Scientist: The target is the spore protease YyaC, and the binder is an 80-residue minibinder.

Target sequence: MLLRPQVLHECINTECESALKAFSDILYMIIKKGIINGYKSIVFVCIGTDRSTGDSLGPLVGYKIGKLKMKNIHVHGDLDNPVHAKNIDETMKMIYEKYNKPFVVAIDACLGRMEHVGYINIGEGPIKPGSGVNKNLNPVGDMHITGIVNFGGFMDFLVLQNTRLSLVMKIADIISMGIRYVLRKMSTSSEVMSLFYDCE

Starting binder: NEERIEALLAILDTIDDEQQYYFELYRYHRRKYKRLQAQGNHGEESKYHRRKAKEYIAITNALINLFKAVDDILQEVMAQ

What does the site look like?

Colleague: It is mostly helical. One stretch of the target supplies E17, S18, L20 and K21, and another supplies M177, R180, Y181, R184, K185 and T188, so positive charges surround some nonpolar surface. The binder meets it with two helices. All the structures and binding effects here are computed, and none is measured.

Scientist: Each step mutates the best design so far, the reference. What does D71E do?

Colleague: Predicted affinity falls sharply. Binder D71, on helix 2, forms salt bridges with target R180 and R184, and with glutamate the model finds no reliable binding arrangement. The charge is unchanged, so the extra methylene probably misplaces the carboxylate. The starting design remains the reference.

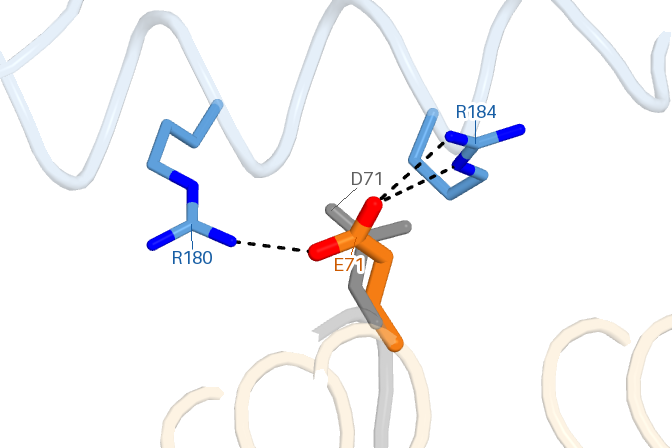
D71E near target R180 and R184, with the old side chain gray, the new one orange and target residues blue. In every panel, a dashed line is a polar contact in that particular model; a bond that most other predictions lack is treated as absent in the text.

Scientist: What about I64L?

Colleague: The design is much more likely to bind, by the model, and becomes the reference. Both side chains at this helix 2 position rest against target L20, K21 and Y181, while binder D16 gains packing against Y181. Leucine branches farther from the backbone, which may fit the patch better, and it generally favors helices more than isoleucine does.

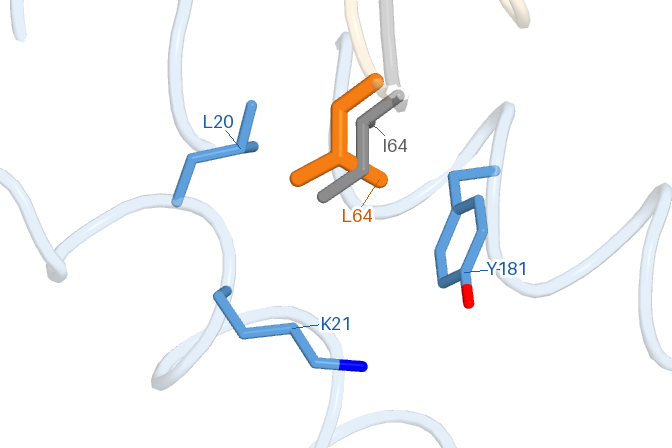
I64L beside target L20, K21 and Y181.

Scientist: How does D71S fare?

Colleague: It brings a large fall in predicted affinity and is discarded. No convincing complex emerges. Serine is short and neutral, so it cannot replace aspartate's salt bridges to target R180 and R184. Together with the glutamate result, this suggests that both charge and reach matter here.

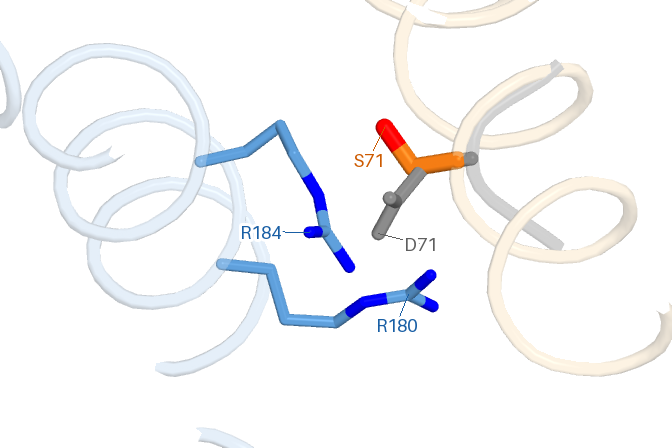
D71S laid onto the reference pose, with target R180 and R184.

Scientist: And D72A?

Colleague: By the model, that design is far less likely to bind, so D72 stays. This helix 2 aspartate pairs with target R180, whereas alanine makes no lasting contact. An unfavorable approach between binder K68 and target R180 also disappears, but that relief apparently cannot pay for the lost salt bridge.

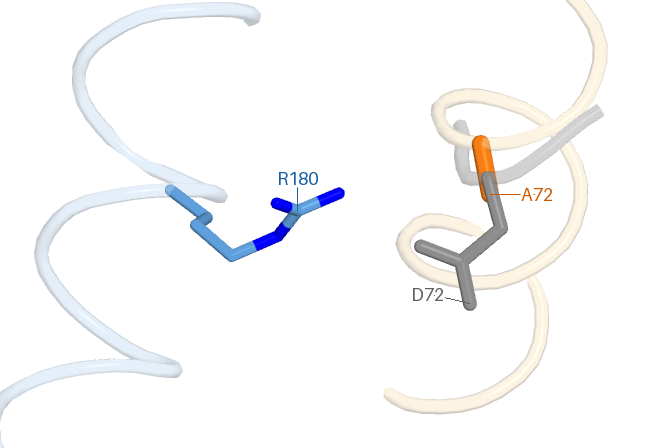
D72A next to target R180.

Scientist: What happens with I57V?

Colleague: Predicted affinity falls, and the reference keeps isoleucine. Either residue lies against target E17 and S18 from helix 2, so the contact partners don't explain the loss. Valine is one carbon smaller and may cover that surface less fully.

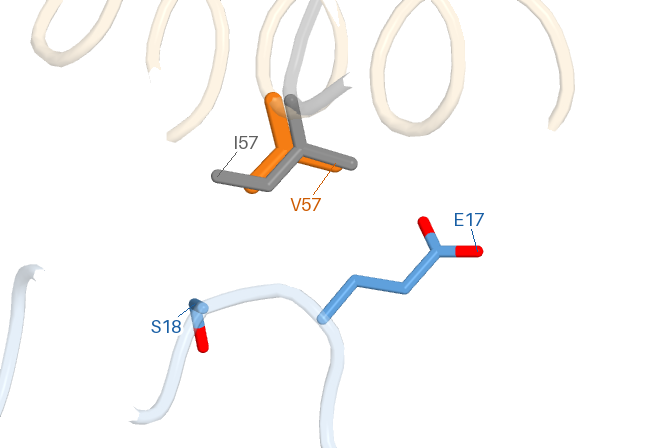
I57V with target E17 and S18.

Scientist: What comes of Q75I?

Colleague: Predicted affinity rises, and I75 joins L64 in the reference. Before and after, this helix 2 position only grazes the target's K67, L68, R180 and R184. No new contact accounts for the gain, although a nonpolar residue might suit this edge of the site.

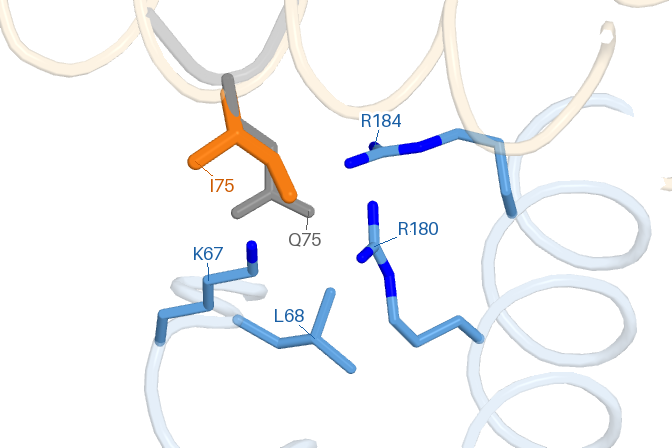
Q75I near the target's K67, L68, R180 and R184.

Scientist: How about the pair Q19I/K68D?

Colleague: Predicted affinity is about level, so neither mutation is kept from this step. On helix 1, binder Q19 hydrogen-bonds to target K21 and Y181, and isoleucine trades those bonds for packing. On helix 2, binder K68 touches target M177 and R180, putting two positive charges close together. Aspartate keeps the M177 contact and makes a salt bridge and a backbone hydrogen bond with R180. Meanwhile, binder Q20 loses its hydrogen bond to target K21. Gains and losses may cancel, but this step cannot separate them.

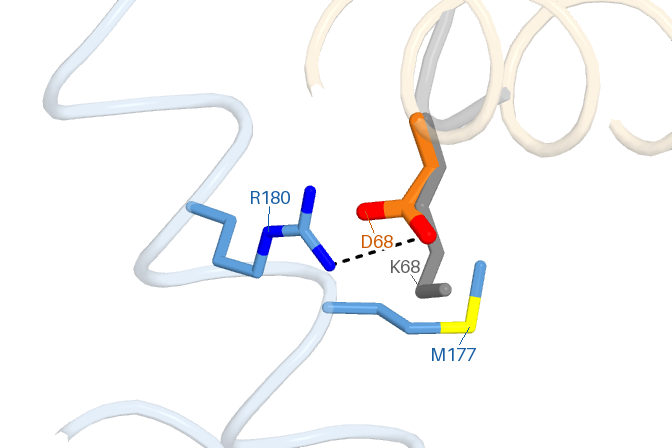
K68D beside target M177 and R180.

Scientist: What does N61I/F67V give?

Colleague: A steep fall in predicted affinity, which leaves the reference unchanged. Both positions are on helix 2, where binder N61 hydrogen-bonds to the backbone of target E17 and binder F67 leans on target Y181 and R184. The variant cannot be placed with confidence. Isoleucine's side chain cannot make that hydrogen bond, and valine lacks the ring's reach, so either or both could be responsible.

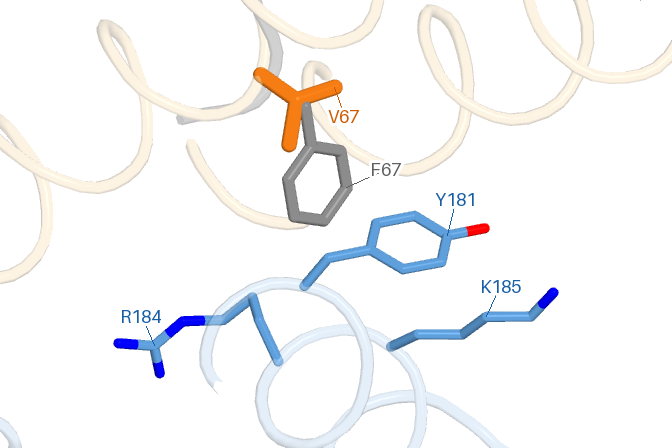
F67V overlaid on the reference pose, with target Y181, R184 and K185.

Scientist: And K68L?

Colleague: This design is more likely to bind, by the model, and is the new reference. Binder L68 retains lysine's contacts with target M177 and R180, reaches Y181 too, and makes a backbone hydrogen bond with R180. Binder D16 loses its packing against target K185. The gain plausibly comes from removing a positive charge beside an arginine while covering more nonpolar surface.

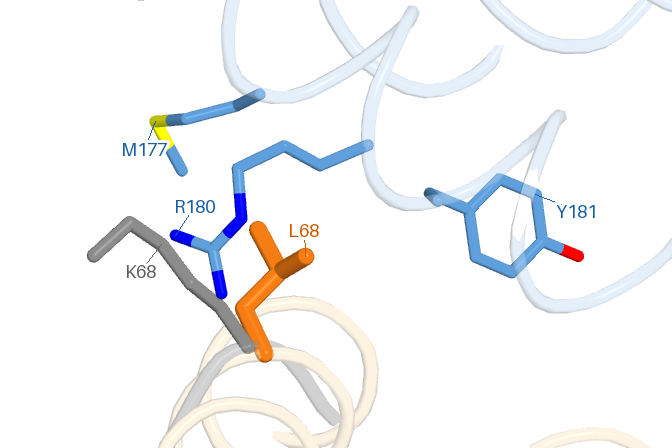
K68L among target M177, R180 and Y181.

Scientist: What is the result of F67Y/M78E?

Colleague: Predicted affinity hardly moves, and the pair is set aside. Tyrosine preserves the ring's contacts with target Y181 and R184 and adds a hydrogen bond to the K185 backbone. Near the end of helix 2, binder M78 only brushes target R184, while glutamate forms a salt bridge with it. Polar groups must give up water to pair, which may be why the added bonds bring no net benefit.

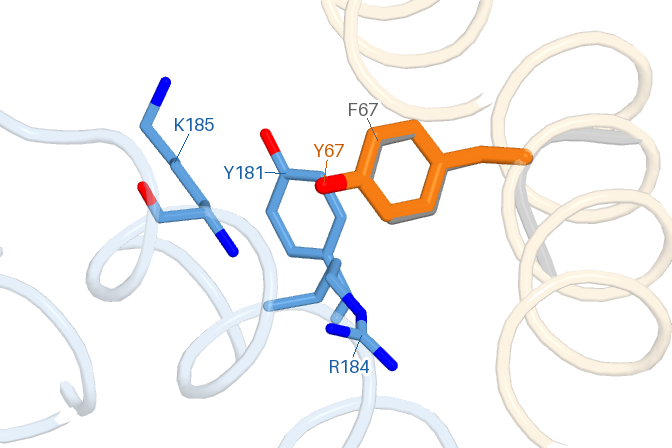
F67Y with target Y181, R184 and K185.

Scientist: How does Q19I/F23Y turn out?

Colleague: Predicted affinity rises, and both helix 1 mutations enter the reference. Binder I19 again replaces hydrogen bonds to target K21 and Y181 with packing, and binder Y23 lies against K21 as phenylalanine does. Binder D16 regains its packing with target K185, and binder Q20 gains a hydrogen bond to target Y181. Isoleucine may suit the lysine's hydrocarbon stem and the neighboring ring, but this step alone cannot assign the credit.

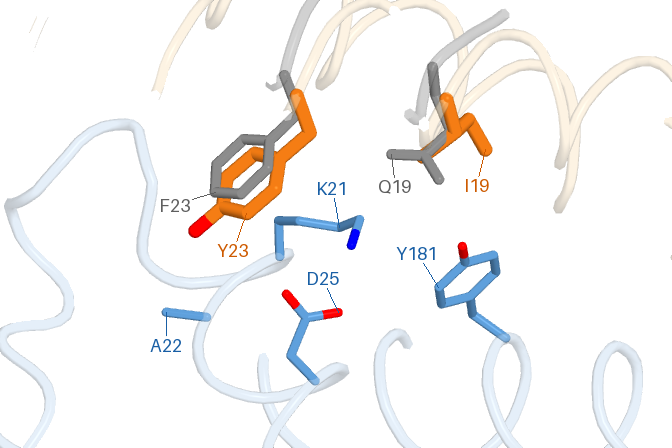
Q19I/F23Y near target K21, A22, D25 and Y181.

Scientist: What about L9F?

Colleague: By the model, the design is about as likely to bind as the reference, so L9 stays. Leucine and phenylalanine both touch target T188 from early in helix 1. The larger ring finds no additional partner.

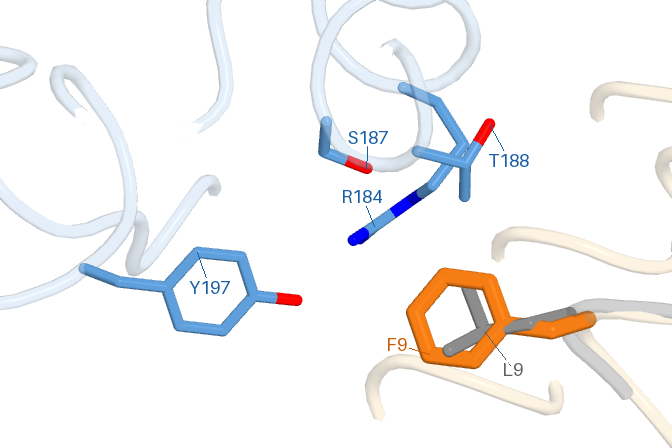
L9F with target R184, S187, T188 and Y197.

Scientist: And Y23F?

Colleague: Predicted affinity holds steady, and the reference retains Y23. Both rings rest on target K21, so the hydroxyl seems dispensable. Because this variant still carries binder I19, it points to Q19I as the likely source of the gain from Q19I/F23Y. The absence of a gain with Q19I/K68D may then reflect the different residue at binder position 68.

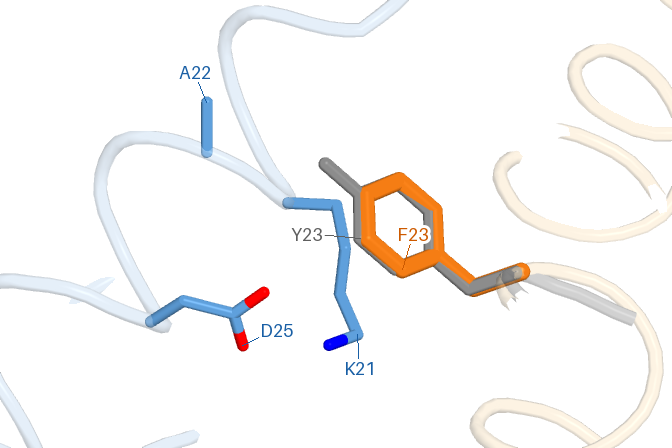
Y23F beside target K21, A22 and D25.

Scientist: What follows from D16N/Y23R?

Colleague: The design is much less likely to bind, by the model, and is dropped. On helix 1, binder D16 forms a salt bridge with target K185 and a hydrogen bond with target Y181, while binder Y23 covers target K21. The variant has no dependable bound structure. Asparagine removes a complementary charge, and arginine would put a positive one near K21. Either could hurt, and neither is tested alone.

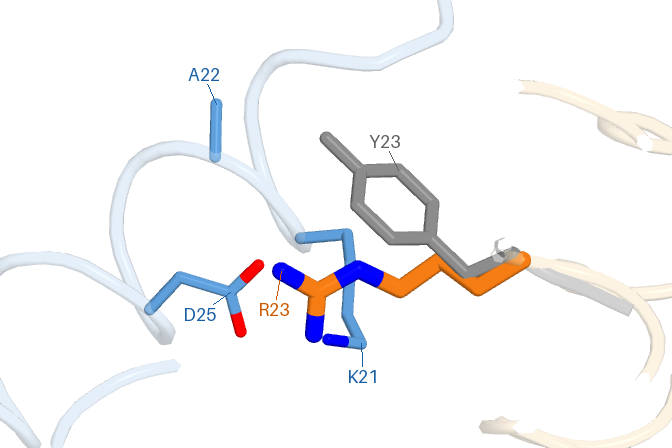
Y23R placed on the reference pose, with target K21, A22 and D25.

Scientist: How does L9A compare?

Colleague: Predicted affinity is essentially unchanged, and the reference stands. Alanine gives up most of leucine's contact with target T188. Since a larger and a smaller residue both make little difference, that contact probably contributes little.

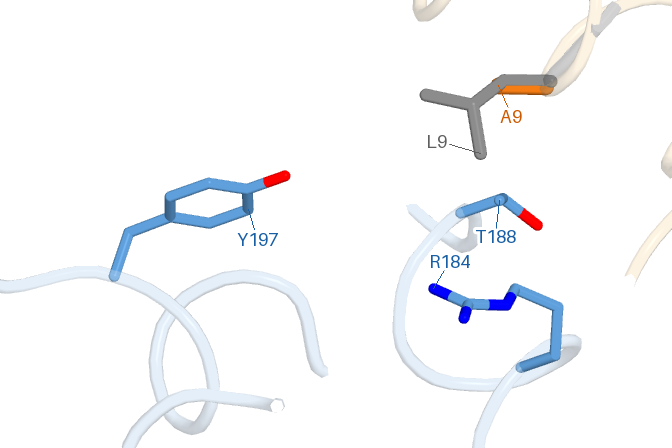
L9A near target R184, T188 and Y197.

Scientist: What does F67K do?

Colleague: Predicted affinity falls heavily, so phenylalanine stays. The ring of binder F67 sits against target Y181 and R184, and with lysine the model cannot settle on a complex. The likely costs are the loss of a broad nonpolar face and a new positive charge beside R184. That reading also fits the tolerated pair containing tyrosine and the poorly predicted pair containing valine.

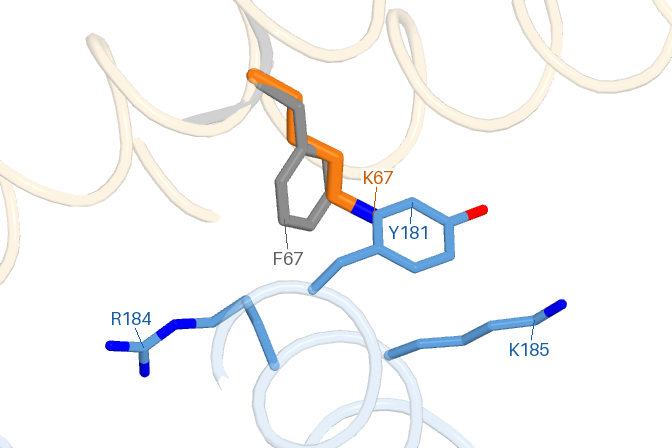
F67K superimposed on the reference pose, with target Y181, R184 and K185.

Scientist: Which design is best overall?

Colleague: The one carrying Q19I/F23Y/I64L/K68L/Q75I. Its predicted affinity is far above that of the starting binder, and its interface is modelled with confidence.

Final binder: NEERIEALLAILDTIDDEIQYYYELYRYHRRKYKRLQAQGNHGEESKYHRRKAKEYIAITNALLNLFLAVDDILIEVMAQ

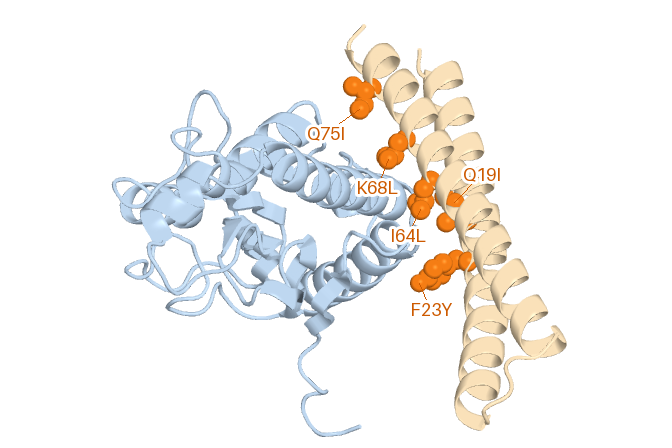
The whole final complex, with the target pale blue, the binder pale orange and side chains that differ from the start as orange spheres.

Scientist: So what does this target want from a binder?

Colleague: The predictions favor a nonpolar center flanked by acids. In the center, binder I19, L64, F67 and L68 gather around target Y181 and between them cover target L20, K21, M177 and parts of R180 and R184. Shape counts: leucine is strongly preferred to isoleucine at binder position 64, and position 67 appears to need an aromatic ring. Isoleucine is favored over valine at binder position 57 and over glutamine at 75, for reasons the contacts leave open.

On the flanks, the predictions favor aspartate at binder position 71, facing target R180 and R184, and at 72, facing target R180 and K67. Binder D16, N61 and a ring at 23 also look worth keeping, though the evidence comes from paired mutations. Binder position 9 tolerates both small and large nonpolar residues.

The predictions argue against lengthening binder D71, neutralizing D71 or D72, or placing positive side chains beside the target's arginines and lysines. They also show that an extra salt bridge or hydrogen bond need not raise the expected affinity.